# Shaping a minibinder against a bacterial tRNA methyltransferase

Our starting design was a 65-residue minibinder, its two helices lying across helices and loops of a bacterial tRNA (cytidine(34)-2'-O)-methyltransferase. The structures and binding changes we will follow all came from prediction, not measurement.

Here was the target: MSHIAQEKTLKIALYQPDIPQNLGAMMRLCACMGASLDIIEPCGFLWDARKIRQSAMDYYDKITITRHNSWNDFIDLYQGKHRIILMSTKTETPYADFKFQQDDILLAGRESAGVPENVHESVNNRICIPMKHGLRSLNIVNATSMILGEAIRQTEWTT

And here was the starting binder: DFKEDMKQVIKYFENTLKSLEKVIEKYVKNGFKGSKKFIKQVKRVIDSAKRTLKVLERVLEEHLQ

Modelled complex:
Amino acid sequence: MSHIAQEKTLKIALYQPDIPQNLGAMMRLCACMGASLDIIEPCGFLWDARKIRQSAMDYYDKITITRHNSWNDFIDLYQGKHRIILMSTKTETPYADFKFQQDDILLAGRESAGVPENVHESVNNRICIPMKHGLRSLNIVNATSMILGEAIRQTEWTT
Amino acid sequence: DFKEDMKQVIKYFENTLKSLEKVIEKYVKNGFKGSKKFIKQVKRVIDSAKRTLKVLERVLEEHLQ
């Protein structure tokens, strides 16, 4: 089987995911594109551990899934070791203008509410897809796939 | 199954690309002229997505061999 020969170098982190279908789609995205997945708890949906565990078991051979009890636990683990890059509608930097690095962490906020102000202020890097004017909102999985694809395109060629 | 998962990822890209192209279309149709920077940024994103989509389609095609 020959495909893009990638090492797992980028991470997707989900801040308190609140839509279970999006979590499943993010697992699929990470498996296909060679990224690891970090989940920052608590999740905003009723947890069906059997369904979520089955999805994680399907992907265990392909991706690393790490759960953090809180934002503080996530920051304590990664700050100073990785750049944390928030995908946010509250910034002017389009992701196409951003220079990614192999070990960057792409942080997605909650579908309904993004991230709290303290989280927004805790990160040093913020990027957006330019969707001003409210014509159509992008689903967070679709937006993440786009940004991750660009990050892999930039970093794959420098490895 | 990698094949089916990759098809779904390609669908994510296609859906996002369609949404961005509709944004451009609506701006053109409605005569929105005050944001050259925005339109340029959206066009760069579309171009980036098209390049990535071609890579993903090639990976899927090679997997089907």

The binder's first helix ran from the target's R28 and C32, past S145 and M146, to L135. Its second helix came back from the target's P130 loop toward G149 and R153. Salt bridges joined binder D5 to target R28, and binder R44 to target D97. Each trial mutated the running best, initially this design.

## Trial 1

D5->L with E62->Y was expected to weaken the complex. In the first helix, D5 had formed that salt bridge and a hydrogen bond to the target's Y59, and leucine could supply neither. E62, in the second helix, had no lasting contact. The variant could not be placed reliably, and we kept the starting design.

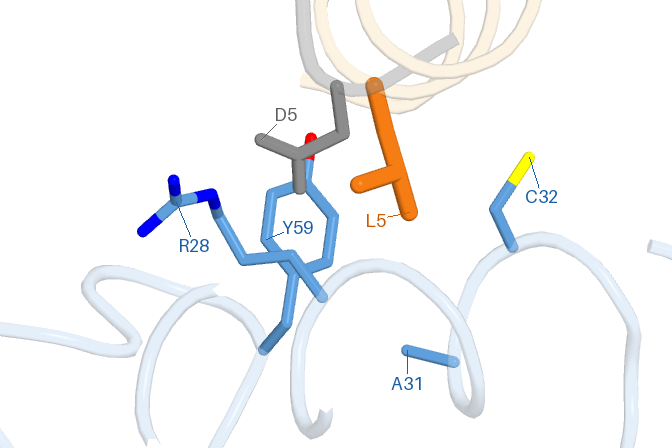
D5->L near target R28, C32 and Y59, with the old side chain gray, the new one orange and target residues blue. Only one of the repeated predictions is pictured each time, with dashes for its possible hydrogen bonds; some don't hold up in repeat predictions, and the text doesn't count them.

## Trial 2

Binding was evaluated for D5->A with F38->L, which hurt it in the prediction. Alanine removed the same acidic group, while leucine replaced a second-helix ring resting on the target's P130, M131 and K132. With the pose uncertain, either loss could have mattered. Neither mutation was kept.

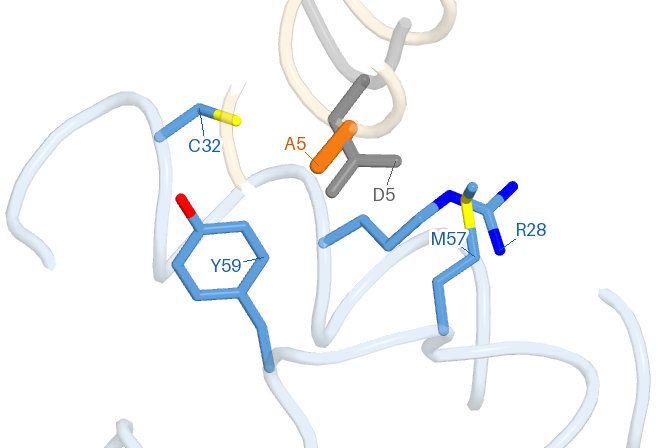
D5->A near target R28, C32 and Y59.

## Trial 3

With F2->I and F38->D, the binder was predicted to bind less avidly. F2 had only grazed the target's C32. Aspartate at 38 put a charge where a ring had met proline and methionine, plausibly a poor exchange, but no dependable pose emerged to check that. Both were dropped.

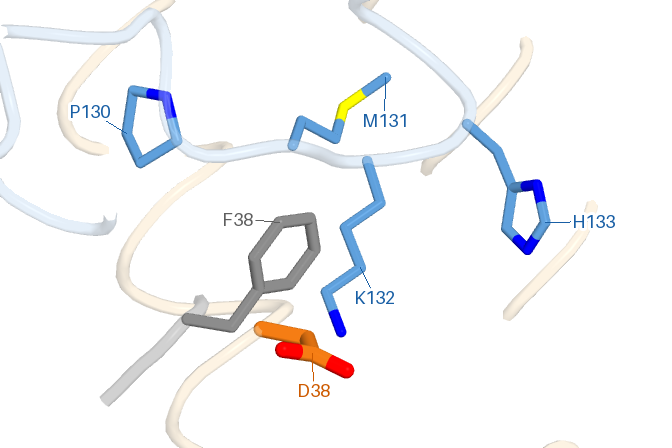
F38->D near target P130, M131 and K132.

## Trial 4

On this prediction, Y12->E with F13->Y made binding stronger, and the pair entered the running best. In the first helix, Y12 had hydrogen-bonded to the target's R28 and touched V141 and S145; glutamate merely brushed N142. Tyrosine at 13 kept the target's S145 and M146 but left M33, which binder L56 now reached. Other contacts disappeared too, so the gain had no obvious explanation.

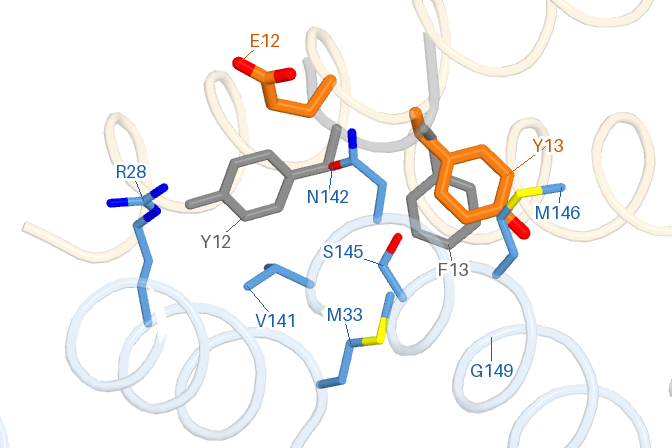
Y12->E and F13->Y near target R28, M33, N142, S145 and M146.

## Trial 5

Edited by K37->P, F38->Y and R44->L, the binder was expected to bind less strongly. K37 had lightly touched the target's E92, and proline could disturb the second helix there. Tyrosine added a hydroxyl beside the target's P130 loop, and leucine gave up the salt bridge to D97. The pose was unresolved, and all three were discarded.

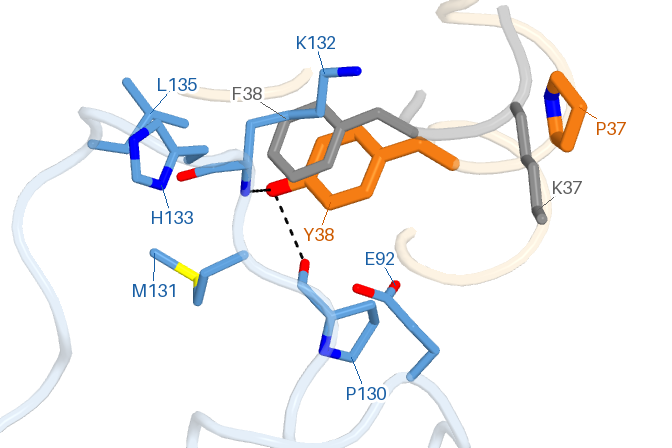
K37->P and F38->Y near target E92, P130, M131 and K132.

## Trial 6

Next came T52->V, and the predicted outcome was a large improvement. Threonine, in the second helix, had rested against the target's G149; valine kept that contact and added R153. The two side chains have similar shapes, but valine carries a methyl in place of the hydroxyl. That probably suited the exposed helix surface at glycine and the nonpolar stem of arginine. Valine was carried forward.

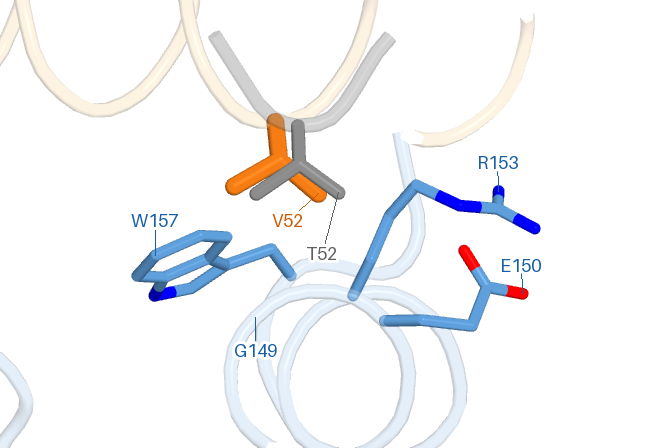
T52->V near target G149, E150 and R153.

## Trial 7

D5->Y, Y13->F and V52->A together were expected to weaken the complex greatly. They removed an acid that hydrogen-bonded to the target's Y59, a hydroxyl from the ring lying on S145 and M146, and bulk against G149 and R153. No trustworthy placement remained, and the running best stood.

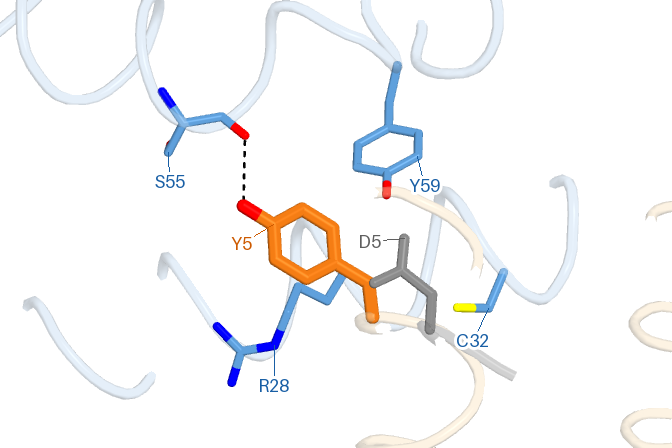
D5->Y near target R28, C32 and Y59.

## Trial 8

We then came to F38->V, V42->Q and L56->F, which neither helped nor hurt computed binding appreciably. Valine lost the ring's contacts with the target's P130 loop, but Q42, where valine had scarcely reached, hydrogen-bonded to the P130 backbone. F56 kept the target's M33 and exchanged W157 for G149. Gains may have offset losses, so F38 was dispensable in this combination. The set was not adopted.

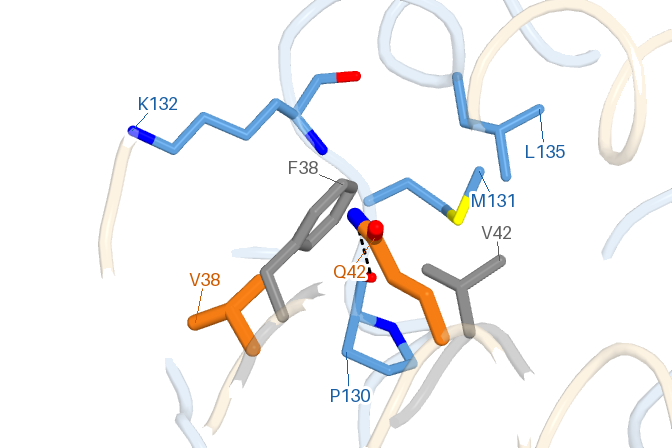
F38->V and V42->Q near target P130, M131, K132 and L135.

## Trial 9

With R51->E, the modelled binder held the target about as before. R51, in the second helix, had lain against the target's R153, positive beside positive. You might expect a charge reversal to pay, but glutamate hardly reached R153. Lost packing perhaps cancelled the relief from repulsion. Arginine stayed.

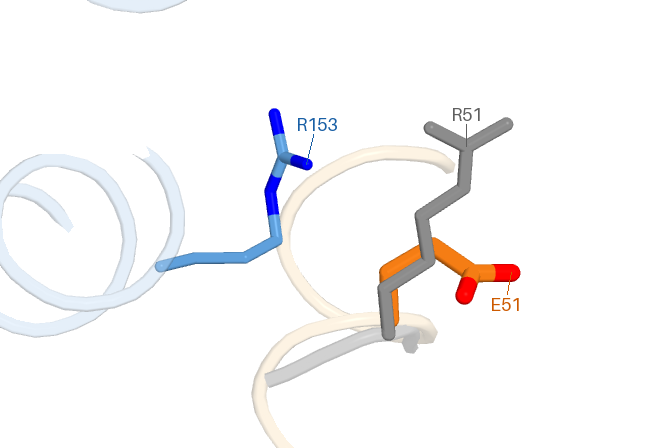
R51->E near target R153.

## Trial 10

On this prediction, V52->A made binding much weaker. Alanine still touched the target's G149 but lost R153, and binder Q8 lost the target's R28. Recall that threonine had also fared far worse than valine. Being nonpolar was apparently not enough: the side chain needed to fill the space as well. We kept valine.

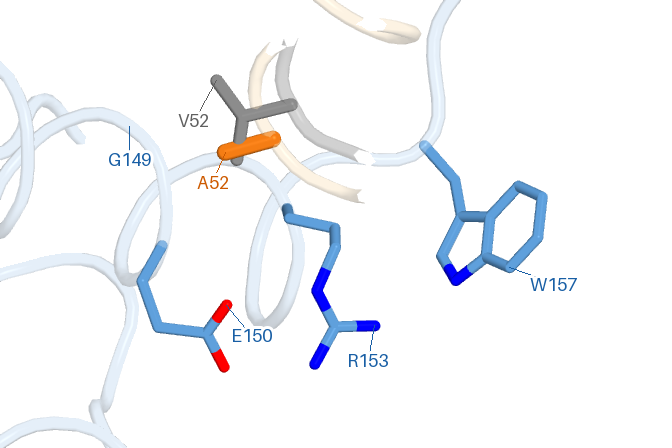
V52->A near target G149 and R153.

## Trial 11

Given D5->E, T16->V, Y27->F and R44->Y, the binder was expected to bind far less strongly. Glutamate lengthened the acid facing the target's R28 and Y59, and valine removed a hydroxyl beside L138 and M146. Y27 had only skimmed the target's K132 and L135, whereas R44 had bridged to D97. An unreliable pose left the cause open, and none was retained.

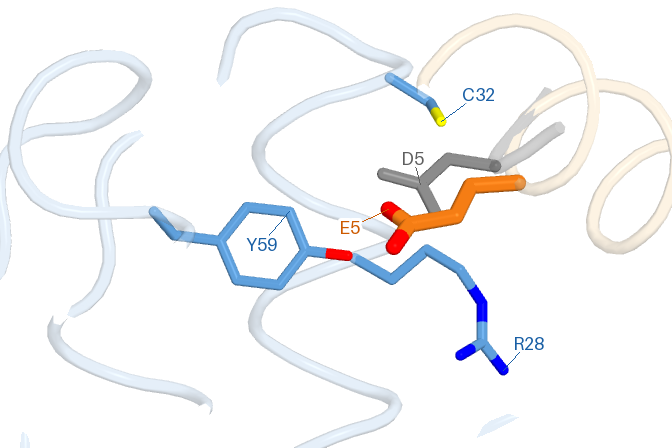
D5->E near target R28, C32 and Y59, with the variant laid onto the earlier design's pose.

## Trial 12

The next mutation was Y13->A, and the computed outcome was a steep decline. Tyrosine had covered the target's S145 and M146; with just a methyl there, the binder could no longer be positioned with confidence. This first-helix ring seemed to be an anchor, and it stayed.

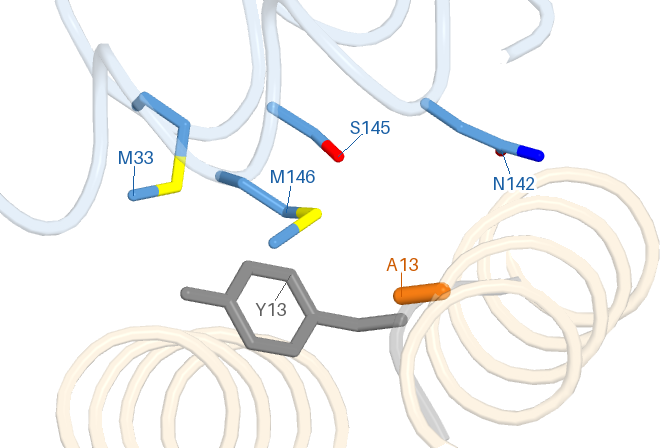
Y13->A near target S145 and M146.

## Trial 13

Q41->F was expected to weaken the complex. Glutamine, in the second helix, had touched the target's P94 and P130, and phenylalanine added I129. Yet binder Q8, V9 and F38 lost contact with target R28, L29 and M131, respectively. The rigid ring may have shifted the binder at a cost exceeding its local gain. Glutamine remained.

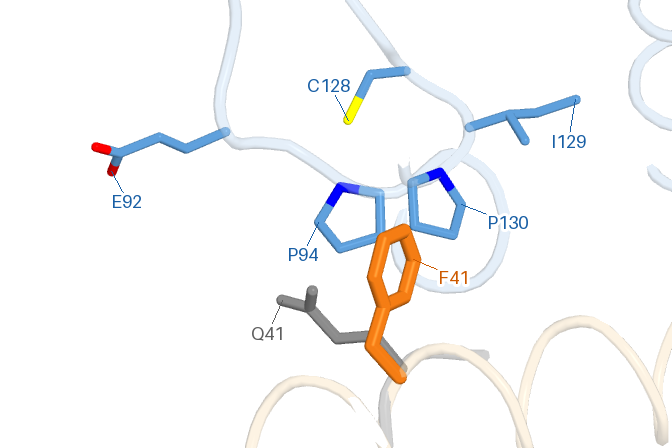
Q41->F near target P94, I129 and P130.

## Trial 14

Binding was evaluated for A49->L, which helped in the prediction and joined the running best. Alanine, in the second helix, had scarcely reached the target's M146; leucine settled against it, probably filling a hydrophobic gap. Binder Y13 also gained a hydrogen bond to the target's S145 backbone, although the first helix lost some packing against R28, L29 and Y59.

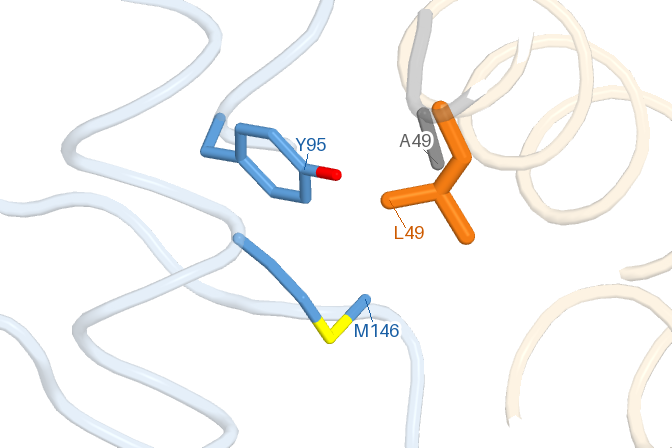
A49->L near target Y95 and M146.

## Trial 15

With Y13->R, T16->A, V45->I and R51->Q, the binder was predicted to bind far less avidly. It also moved. Position 13 left the target's S145 for a salt bridge with D18, and 45 left Y95 and P130 for G44, F45 and L46. A16 lost the target's N142 and M146, while Q51 grazed R110 instead of R153. These contacts belonged to a different pose, so they said little about the original site. We kept none of the four.

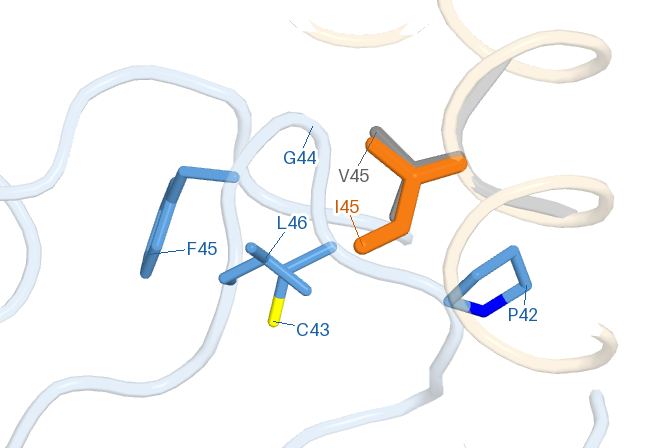
V45->I near target G44, F45 and L46, with the earlier binder laid onto the variant's pose.

## Trial 16

On this prediction, E4->R, V9->I and V59->M made binding stronger, and all were carried forward. Position 4 had no persistent contact before or after. In the first helix, I9 added the target's L29 to its C32 contact; in the second, M59 newly reached the target's W157. Longer hydrophobic side chains plausibly extended the interface, though no single mutation could take the credit.

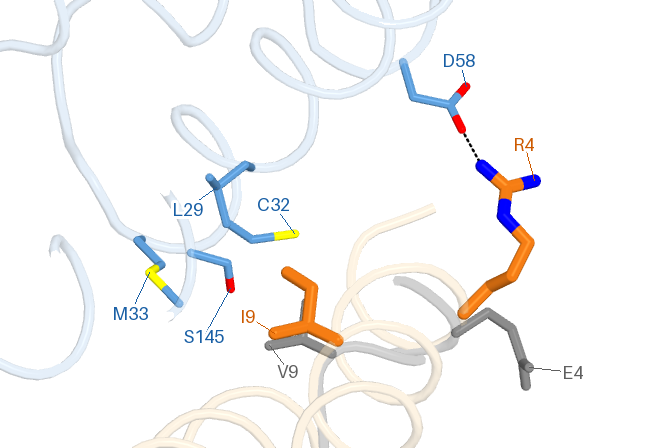
E4->R and V9->I near target L29, C32 and D58.

## Trial 17

Edited by E12->D, L49->F and V52->M, the binder was expected to bind much less strongly. Aspartate shortened a side chain that only brushed the target's N142. The other two enlarged residues already seated against M146 and against G149, E150 and R153. Crowding was a possibility, but the pose was too uncertain to tell. The running best was unchanged.

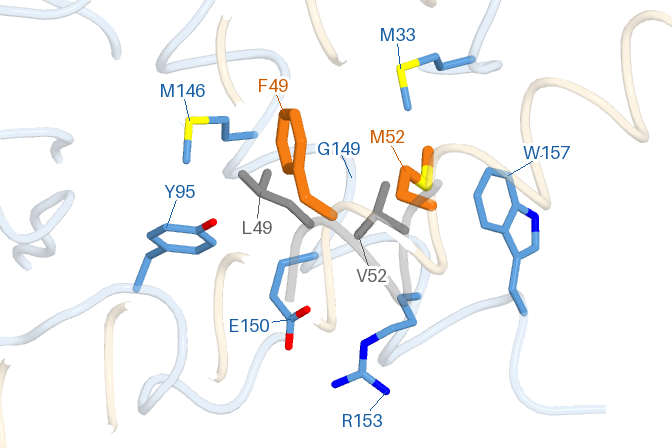
L49->F and V52->M near target M146, G149, E150 and R153.

## Trial 18

We turned to D1->T, E12->Q, L20->F and S35->D, and the predicted outcome was an improvement. T1 gave up backbone hydrogen bonds to the target's D58 and Y59, and loop position 35 stayed out of regular contact. In the first helix, neutral Q12 met the target's N142 more fully, and F20 switched from L135 to M146. Aromatic rings often sit well against methionine, which may have contributed. All four were kept.

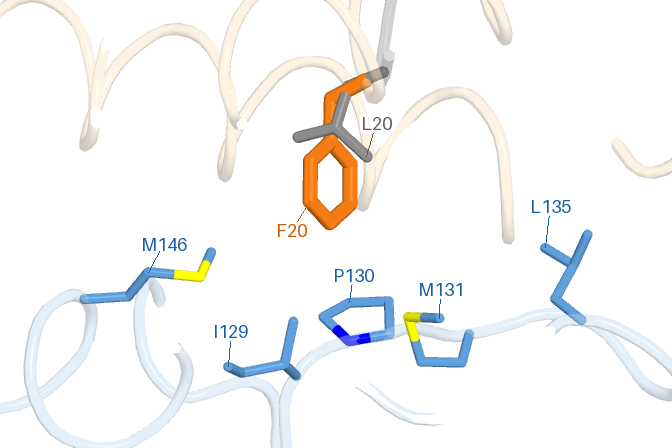
L20->F near target M131, L135 and M146.

## The resulting design

Trial 18 gave the overall best, with a confidently modelled interface and predicted binding far stronger than at the start.

Its sequence was: TFKRDMKQIIKQYENTLKSFEKVIEKYVKNGFKGDKKFIKQVKRVIDSLKRVLKVLERMLEEHLQ

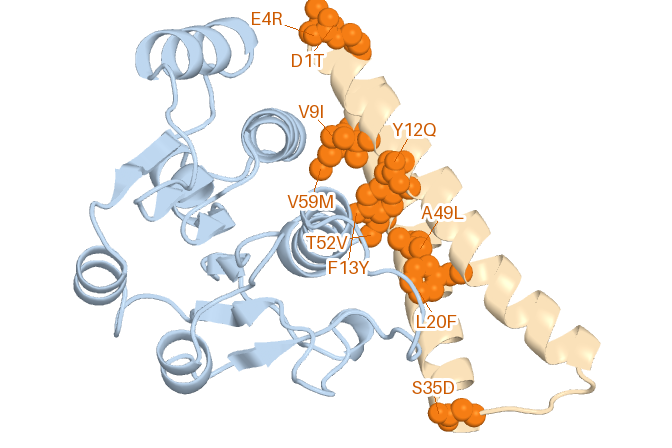
The whole final complex, with the target pale blue, the binder pale orange and side chains that differ from the start as orange spheres.

## What this target wanted

The predictions favored a largely nonpolar face against the target helix carrying S145, M146 and G149. The clearest evidence came from single mutations: valine at binder position 52, leucine at 49, and tyrosine rather than alanine at 13. Binder F20 beside M146, I9 against L29 and C32, and M59 against W157 extended that face, though each arrived with other mutations.

Around it, the favored design kept binder F38, Q41 and V45 against the target's P130, a salt bridge from binder R44 to target D97, and hydrogen bonds from binder S48 to target Y95 and E150. Every variant replacing binder D5 or R44 fared worse, but neither position was tested alone.

The predictions argued against alanine at 13, alanine or threonine at 52, and phenylalanine at 41, and more tentatively against enlarging L49 and V52 together. Reversing the charge at 51 offered no predicted gain. Above all, they favored hydrophobic side chains sized to the space available.